Interviewer: What surface does the binder cover on this target, a cutinase family protein from Actinomycetes?

Target sequence: MYSALQKKITGKTLSSYKVNYPADLSLTSAAQGNTDLVNHVKSQAAACPNQRFILVGYSQGANVVDNSIGISSAGAVVGSPIVATIPAALEPRVAAVLLFGNPIRAIGKSVTGTYQSRTIDFCAKGDPVCENGGGDVGAHLGYTANADAAATFAAGKV

Starting minibinder: DEEFDVDEYLASFYAALSAAVPDEKSREELRAMFESLSDEQKARLAEMADEGWFNRIIEVRPAQ

This is the structural model for those sequences.
């Protein structure tokens, strides 16, 4: 995802931060990721006043992003209750949200409100994580096919 | 040294999905889906892990 963003976004300086959590599909993992993501955004927004953010989340990582922008992933596959949210004052600093295999989709939920227009949500046909009754586990592994579309969307937002 | 372990991740992924499945027949069908995964599909998962799909914050600043 990062290399595709570097190709599409010109005239900007990009860096990436790996959210510090196990990503082991446990419920405690989602809470740790939610906390670290929010803390990092707050810290960077304070240190770098002109910095904007693109949030990238796949599978449980999409639950982490959902929680961090105020959309509870509780009840979704590997989801959890919200433990932290990006402060309302910092919402404009989040330029784009890129979600892949987003588990809340399988329970009829999506990103709503302030973030809705800045979010692109990919669910591959048959992916049982984001499609209720999905019968193709392999679909959950194929999101590299969406890299160009996601990067194009994000480039339009920065 | 941290290398993404595709097989370990897929085992955890199976466990997470099977926990939401109430009956053994449905769990057996789920296992069959995982066993049918190709090497190319597993390589795609490893690519996503290396390329910042799982969870990244991309920091965007003006040039200079």
């Amino acid at each position: 995802m990062y290399s595709a963003l570097q190709k599409k976004i010109t005239g900007k300086t990009l860096s990436s931060y790996k959210v510090n959590y196990p990503a082991d599909l446990s419920l405690t993992s989602a809470a740790q990721g939610n906390t670290d993501l929010v803390n990092h955004v707050k810290s960077q927004a304070a240190a770098c006043p002109n910095q904007r953010f693109i949030l990238v989340g796949y599978s449980q990582g999409a639950n982490v992003v959902d929680n961090s922008i105020g959309i509870s992933s509780a009840g979704a596959v590997v989801g959890s209750p919200i433990v932290a949210t990006i402060p309302a004052a910092l919402e404009p600093r989040v330029a784009a949200v890129l979600l892949f295999g987003n588990p809340i989709r399988a329970i009829g939920k999506s990103v709503t409100g302030t973030y809705q227009s800045r979010t692109i949500d990919f669910c591959a046909k048959g992916d049982p994580v984001c499609e209720n009754g999905g019968g193709d586990v392999g679909a959950h592994l194929g999101y590299t096919a969406n890299a160009d579309a996601a990067a194009t969307f994000a480039a339009g937002k920065v | 040294d941290e290398e993404f372990d595709v097989d370990e991740y897929l085992a955890s992924f199976y466990a997470a999905l099977s926990a939401a499945v109430p009956d053994e027949k449905s769990r057996e069908e789920l296992r069959a889906m995982f066993e049918s995964l190709s090497d190319e599909q597993k390589a795609r998962l490893a690519e996503m892990a290396d390329e910042g799909w799982f969870n990244r914050i991309i920091e965007v600043r003006p040039a200079q």

Designer: Its tail lies between two target strands, pairing with both backbones, while its helices cover a neighbouring, largely hydrophobic patch. All structures and binding outcomes here are computed, not measured.

Interviewer: The starting design is our baseline. Take L37A, L45P and E47D. Binder Leu37 rests on target Val137 and Leu141, Leu45 on target Tyr58 and Leu141, and Glu47 on target Thr144. Is predicted binding weaker?

Designer: Yes, weaker. Ala37 and Asp47 make no lasting contact, and Pro45 only grazes target Leu141. Hydrophobic coverage shrinks, and proline probably disturbs the third helix.

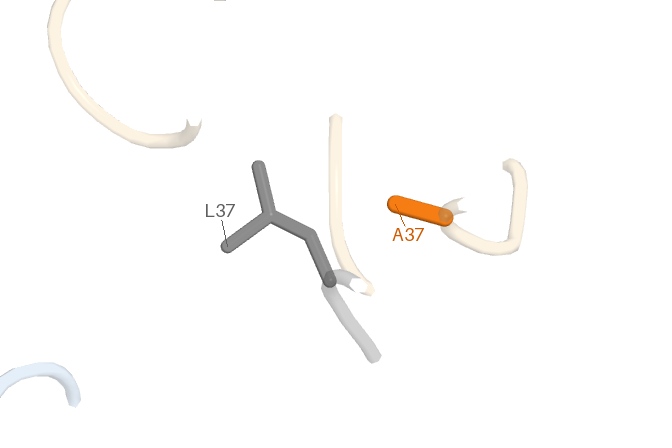
L37A, with the old binder overlaid on the new pose and no target residue near enough to draw; close-ups show old side chains gray, new ones orange and target residues blue. The close-ups each come from a single predicted structure, whose polar contacts are dashed; the text follows the consensus of the predictions, so the two can differ.

Interviewer: Now L30N, E51A and F54Y. Binder Leu30 grazes target Val137, Glu51 hydrogen-bonds to target Met1, Tyr2 and Ser3, and Phe54 lies against target Tyr58. Which is predicted to bind more tightly, variant or baseline?

Designer: The baseline. Tyr54 adds a hydrogen bond to target Ala23's backbone, but Asn30 has no steady partner and Ala51 keeps only a backbone bond to target Met1. A looser hold on the target's amino terminus may outweigh the gain.

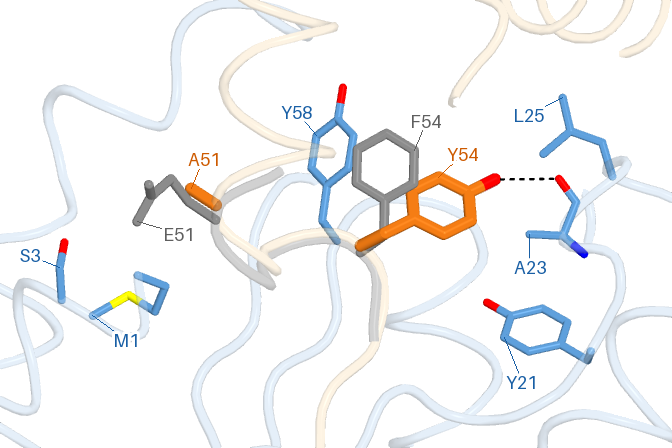
F54Y and E51A with target Met1, Ser3, Ala23 and Tyr58.

Interviewer: Binder Leu10 touches target Leu141, and Phe34 target Val137. Summarise the predicted effect of L10F with F34Y.

Designer: Reduced binding. Phe10 reaches both target residues, but Tyr34 hardly meets Val137. Extra bulk and a hydroxyl may fit this nonpolar patch poorly.

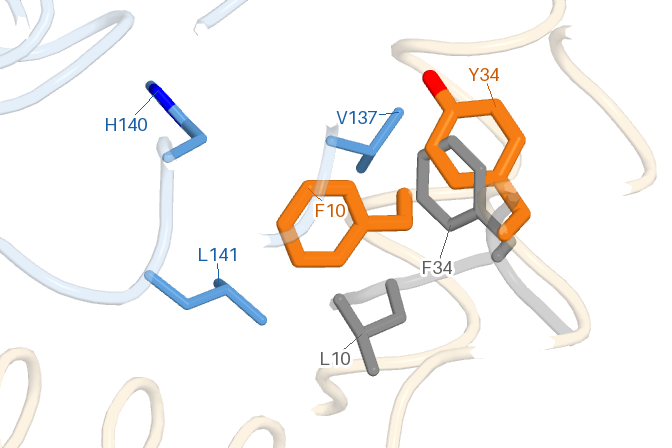
L10F and F34Y with target Val137, His140 and Leu141.

Interviewer: Next, M33R, L37W and E59M. Binder Met33 touches target Gly135 and Val137, and Leu37 target Val137 and Leu141. Glu59 hydrogen-bonds to target Ser15 and His40. Is predicted binding enhanced?

Designer: No, diminished. Arg33 trades packing for a bond to target Gly135's backbone, and Trp37 keeps leucine's partners. Met59 loses the side-chain bonds but spreads onto target Ser16, Tyr17 and Gln44. No single cause stands out.

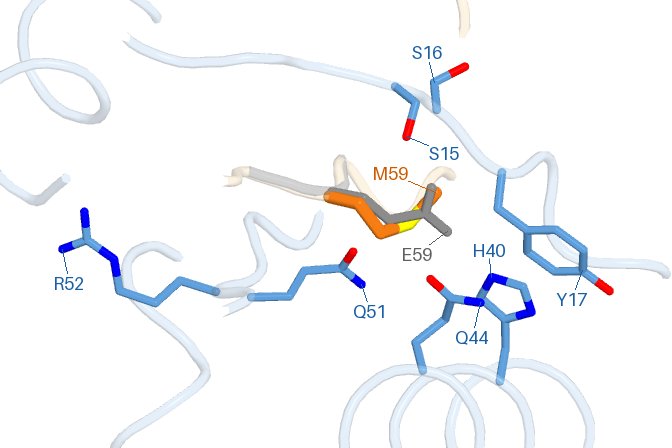
E59M with target Ser15, Tyr17, His40 and Gln44.

Interviewer: Consider Y9F, I58V and E59F. Binder Tyr9 touches target Leu25, Ile58 sits among target Tyr2, Leu5, Leu14, Ser16 and Ile54, and Glu59 has those same bonds. Do the predictions show a weaker binder?

Designer: Stronger, in fact, so this becomes the baseline. Phe9 keeps target Leu25, and Val58 gives up only Ser16. Phe59 covers target Ser15, Ser16, Tyr17, Gln44, Gln51 and Phe53. A broad ring may suit that surface, but methionine reached the same residues, and the mutations share the credit.

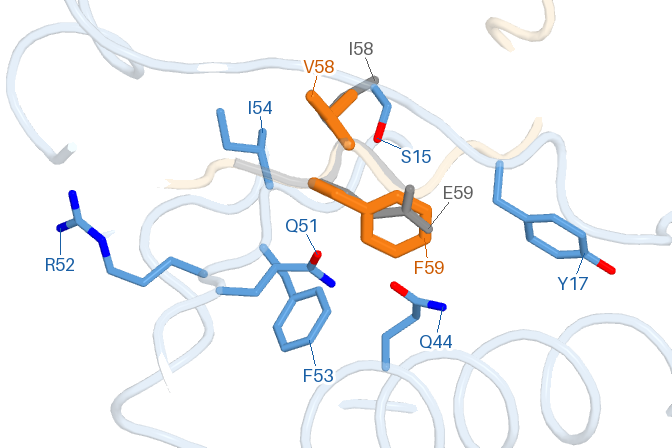
E59F and I58V with target Ser15, Tyr17, Gln44, Phe53 and Ile54.

Interviewer: Compare L17V, E51Q and F59V with that baseline. Binder Leu17 touches target Val77 and Pro128, Glu51 now just brushes target Met1, and Phe59 has its broad footprint. Which is modelled as tighter?

Designer: The baseline, by far. Val17 loses target Val77, Gln51 has no steady contact, and Val59's side chain reaches only target Gln51 and Phe53. The valines seem too short.

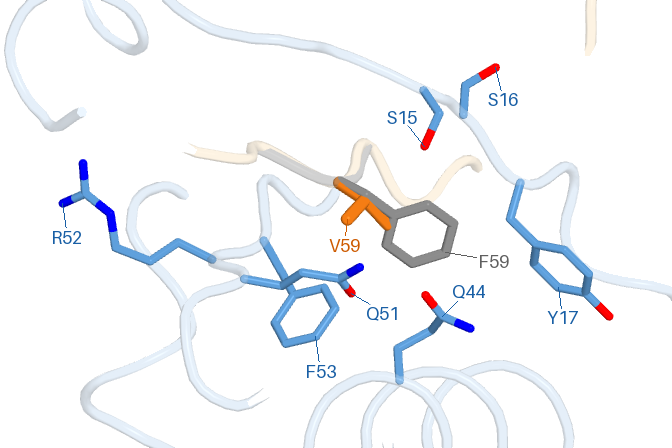
F59V with target Ser15, Tyr17, Gln51 and Phe53.

Interviewer: Binder Phe9 rests on target Leu25, and Phe34 on target Val137. What is the computed consequence of F9I with F34L?

Designer: Greatly reduced binding. Neither replacement holds a target contact. Both are still hydrophobic, so the rings' reach or shape probably matters.

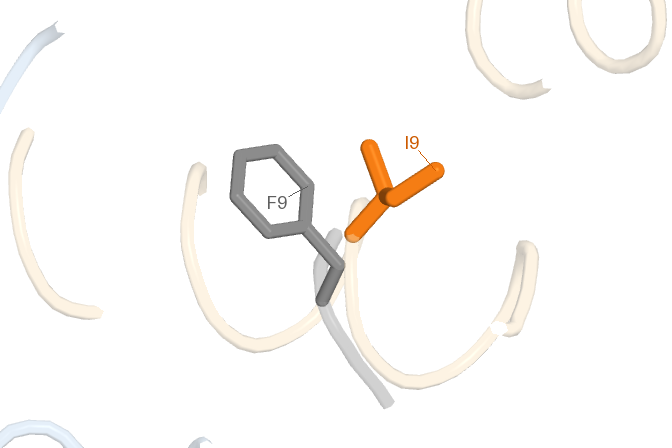
F9I, with the old binder overlaid on the new pose and no target residue near enough to draw.

Interviewer: Then M48I, F59V and V60R. Binder Met48 touches target Tyr58, Tyr143 and Thr144, Phe59 spans target Ser15 to Phe53, and Val60 meets target Lys12, Ile54 and Val158. Does predicted binding improve?

Designer: No, it falls sharply. Ile48 loses target Tyr143, and Val59 again covers less. Arg60 brings positive charge close to target Lys12 and Arg52, which probably repel it.

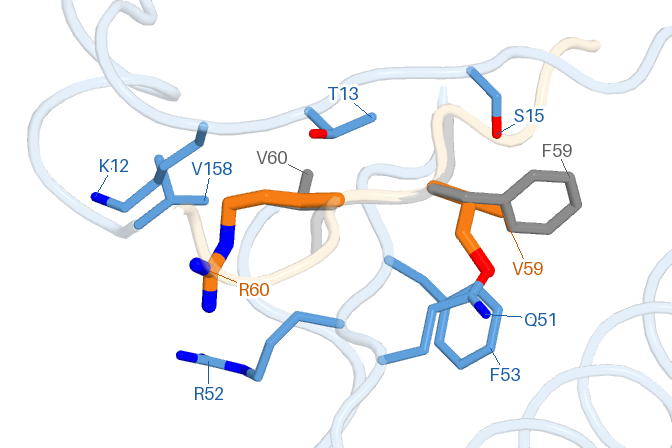
F59V and V60R with target Lys12, Gln51, Arg52 and Phe53.

Interviewer: What about F59R with R61E? Binder Phe59 covers the surface around target Tyr17, and Arg61 hydrogen-bonds to target Ser15 and Gln51. Should we expect weaker binding?

Designer: Yes, weaker is the prediction. Arg59 bonds to target Ser15, Ser16 and His40 but leaves Tyr17. Glu61 keeps the bond to target Gln51 and loses Ser15. The new bonds apparently don't repay the losses.

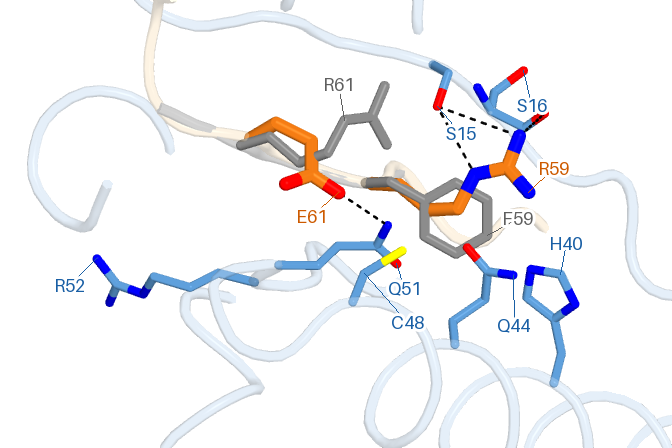
F59R and R61E with target Ser15, Ser16, His40 and Gln51.

Interviewer: Take M48N, F59N and V60L. Binder Met48 lies on target Tyr58, Tyr143 and Thr144, Phe59 on the Tyr17 surface, and Val60 by target Lys12, Ile54 and Val158. Which side does the prediction favor?

Designer: The baseline, by a wide margin. Asn48 only hydrogen-bonds to target Thr144. Asn59 bonds to target Ser15, His40 and Gln51 but packs less, while Leu60 reaches target Ile9 and Leu14. Uncovering the tyrosines may be costly.

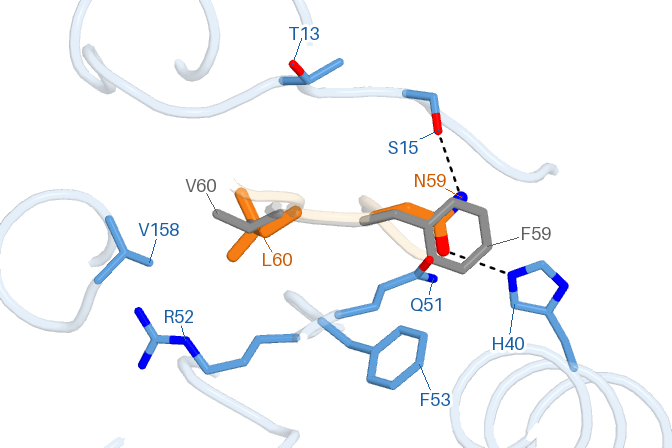
F59N and V60L with target Ser15, His40, Gln51 and Val158.

Interviewer: Binder Phe13 touches target Val129 and His140. Asn55 sits by target Val19, Tyr21 and Val64, bonding to Gly61's backbone. Sum up the prediction for F13E with N55S.

Designer: Much reduced binding. Glu13 bonds to target Ser59 and His140 but loses Val129, and Ser55 no longer reaches target Val64. Both shed nonpolar contact, and burying glutamate could add a penalty.

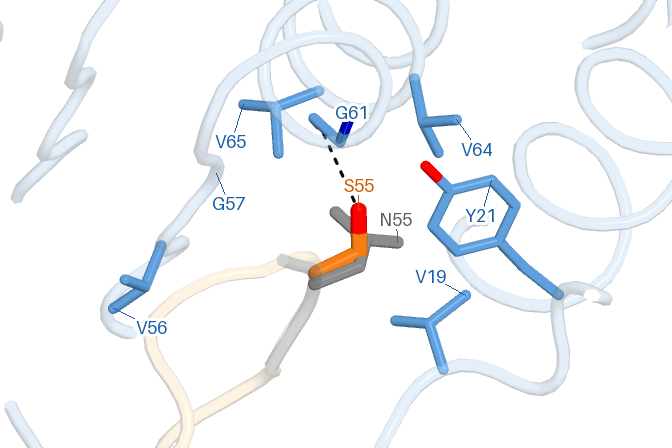
N55S with target Val19, Tyr21, Gly61 and Val64.

Interviewer: Now M33H, F54I and I57Y. Binder Met33 touches target Gly135 and Val137, and Phe54 target Tyr21, Ala23, Tyr58 and Ser59. Ile57 sits among target Val19, Leu37, Val41, Phe53 and Leu55. Is modelled binding enhanced?

Designer: No, greatly diminished. His33 keeps its partners and adds a hydrogen bond. Ile54 packs only against target Tyr58 and loses the backbone bond to it. Tyr57 gains target Tyr17 and His40 but loses Phe53. Its bulk may crowd the pocket and strain the strand pairing.

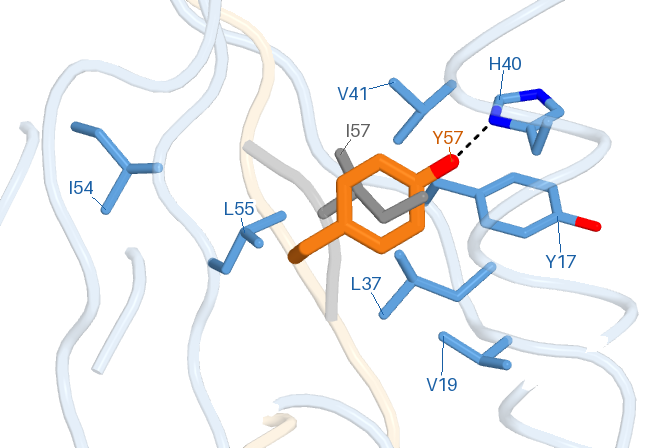
I57Y with target Tyr17, Val19, Leu37, His40 and Leu55.

Interviewer: Next come F4Y, L17F and F59I. Binder Phe4 grazes target Ala23, Leu17 touches target Val77 and Pro128, and Phe59 covers the Tyr17 surface. Is this a weaker binder in the predictions?

Designer: Yes, much weaker. Tyr4 settles on target Ala23 and Phe17 adds target Val129, but Ile59 stops packing against target Ser15, Ser16 and Tyr17. As with valine, an early-branching side chain may cover that surface poorly.

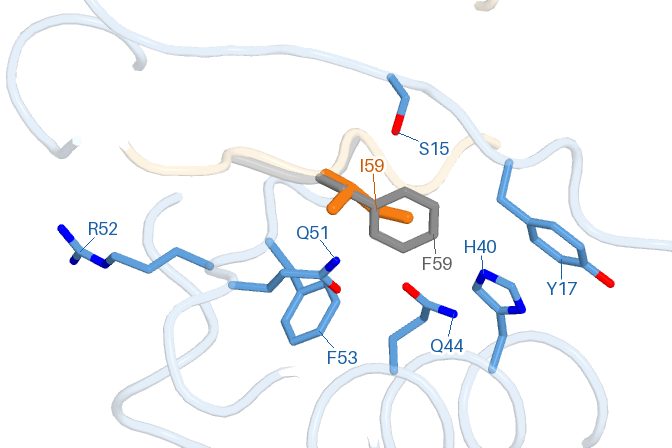
F59I with target Ser15, Tyr17, Gln44 and Phe53.

Interviewer: Compare E47Q, W53Q and N55L with the baseline. Binder Glu47 has no steady contact, Trp53 touches target Met1, Phe100, Tyr143, Thr144 and Ala147, and Asn55 sits by target Val19, Tyr21 and Val64. Which is predicted tighter?

Designer: The variant, which becomes the baseline. Gln47 touches target Thr144. Gln53 keeps target Met1, Phe100 and Tyr143, and bonds to Tyr143's backbone. Leu55 retains asparagine's neighbours and trades the bond to target Gly61 for packing. Leucine plausibly suits that nonpolar pocket, though no mutation is isolated.

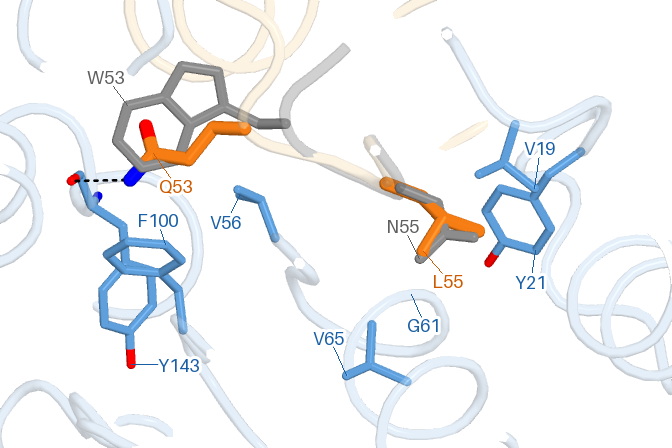
N55L and W53Q with target Val19, Tyr21, Gly61, Phe100 and Tyr143.

Interviewer: Binder Arg44 skims target Leu141 and Thr144, and Phe59's footprint now includes target His40. What is the predicted effect of R44S with F59N?

Designer: Greatly reduced binding. Ser44 skims the same residues, while Asn59 swaps most of the ring's packing for bonds to target Ser15, His40 and Gln51. Binder residue 51 also loses backbone bonds to target Met1 and Tyr2. Either mutation could be responsible.

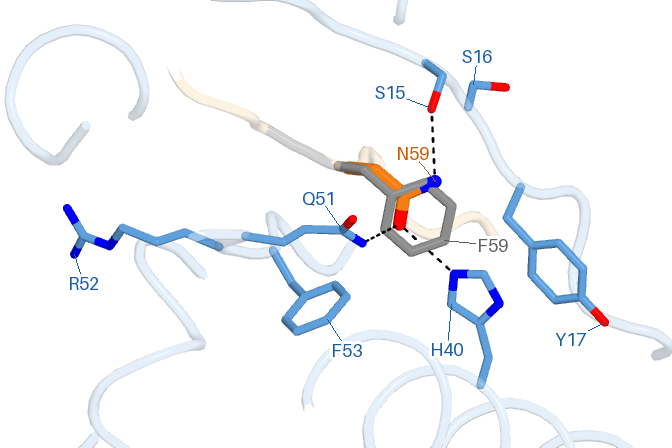
F59N with target Ser15, Tyr17, His40 and Gln51.

Interviewer: Consider A20R and E51D. Binder Ala20 has no steady contact, and Glu51 hydrogen-bonds to target Met1, Tyr2 and Ser3. Is predicted binding enhanced?

Designer: Yes, enhanced, and both carry forward. Arg20 reaches target Gly75's backbone and lies against Val77. Asp51 keeps those bonds, adds one to target Ser3's backbone and packs against Met1 and Ser3. The shorter acid may fit the amino terminus more snugly, and the arginine extends the interface.

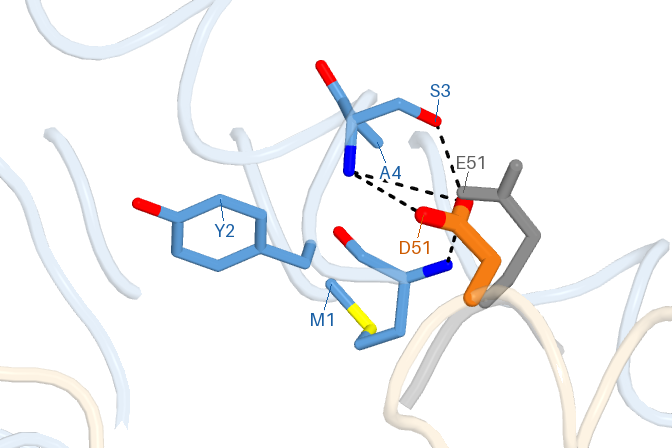
E51D with target Met1, Tyr2, Ser3 and Ala4.

Interviewer: Binder Met33 touches target Val137, and Phe59 still covers the Tyr17 surface. Do M33Q and F59N weaken predicted binding?

Designer: No, it is about equivalent, and the baseline stays. Gln33 keeps target Val137 and bonds to its backbone, while Asn59 again bonds to target Ser15, His40 and Gln51. So the ring isn't indispensable, and asparagine's earlier losses may owe something to the accompanying mutations or the different baselines.

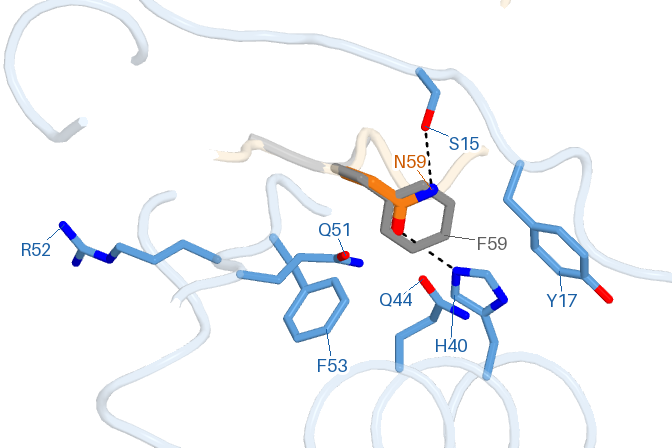
F59N with target Ser15, His40, Gln44 and Gln51.

Interviewer: Take L45F and R61Q. Binder Leu45 touches target Tyr58 and Leu141, and Arg61 target Gln51. Is variant or baseline predicted to bind more tightly?

Designer: The baseline. Phe45 keeps the same partners, Gln61 shifts from target Gln51 to Thr13, and binder Phe9 loses target Tyr58. Crowding is possible, but the contacts don't settle it.

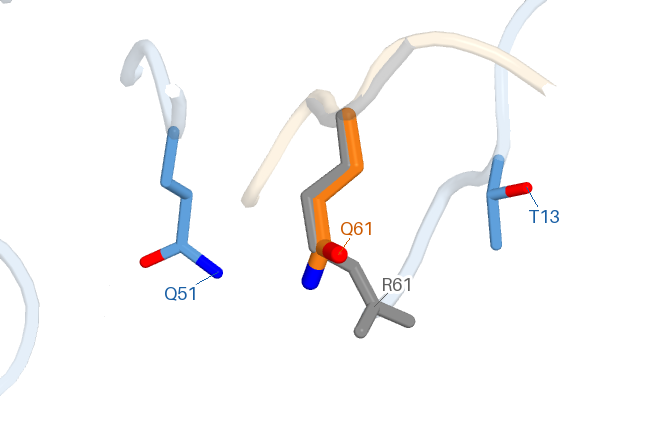
R61Q with target Thr13 and Gln51.

Interviewer: Which design is best overall?

Designer: The one carrying Y9F, A20R, E47Q, E51D, W53Q, N55L, I58V and E59F. It is predicted to bind far better than the start, with a confidently modelled interface.

Final sequence: DEEFDVDEFLASFYAALSARVPDEKSREELRAMFESLSDEQKARLAQMADDGQFLRIVFVRPAQ

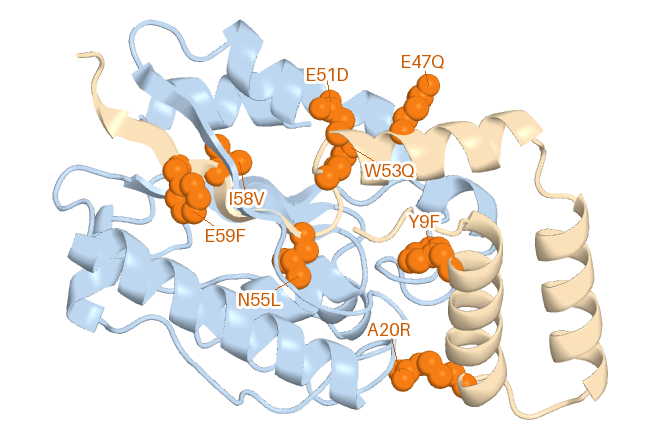
The final complex, target pale blue and binder pale orange, with side chains that differ from the start as orange spheres.

Interviewer: So what does this target want from a binder?

Designer: The predictions favor a strand, binder positions 55 to 61, paired with target backbone on both sides. It carries leucine at 55, isoleucine at 57 and valines at 58 and 60 for nonpolar pockets. Position 59 does well with phenylalanine, though asparagine can be tolerated.

Elsewhere on the binder, they favor phenylalanines at 9, 13, 34 and 54, leucines at 10, 17, 37 and 45, and methionine at 48, covering the patch around target Tyr58, Val137 and Leu141. Arg20, Asp51 and Gln53 supply hydrogen bonds to target backbone.

They disfavor shrinking that hydrophobic core or adding bulk to it, proline in the third helix, valine or isoleucine at 59, and positive charge at 60 beside target Lys12 and Arg52. Since the mutations come in groups, each single-position preference remains an inference.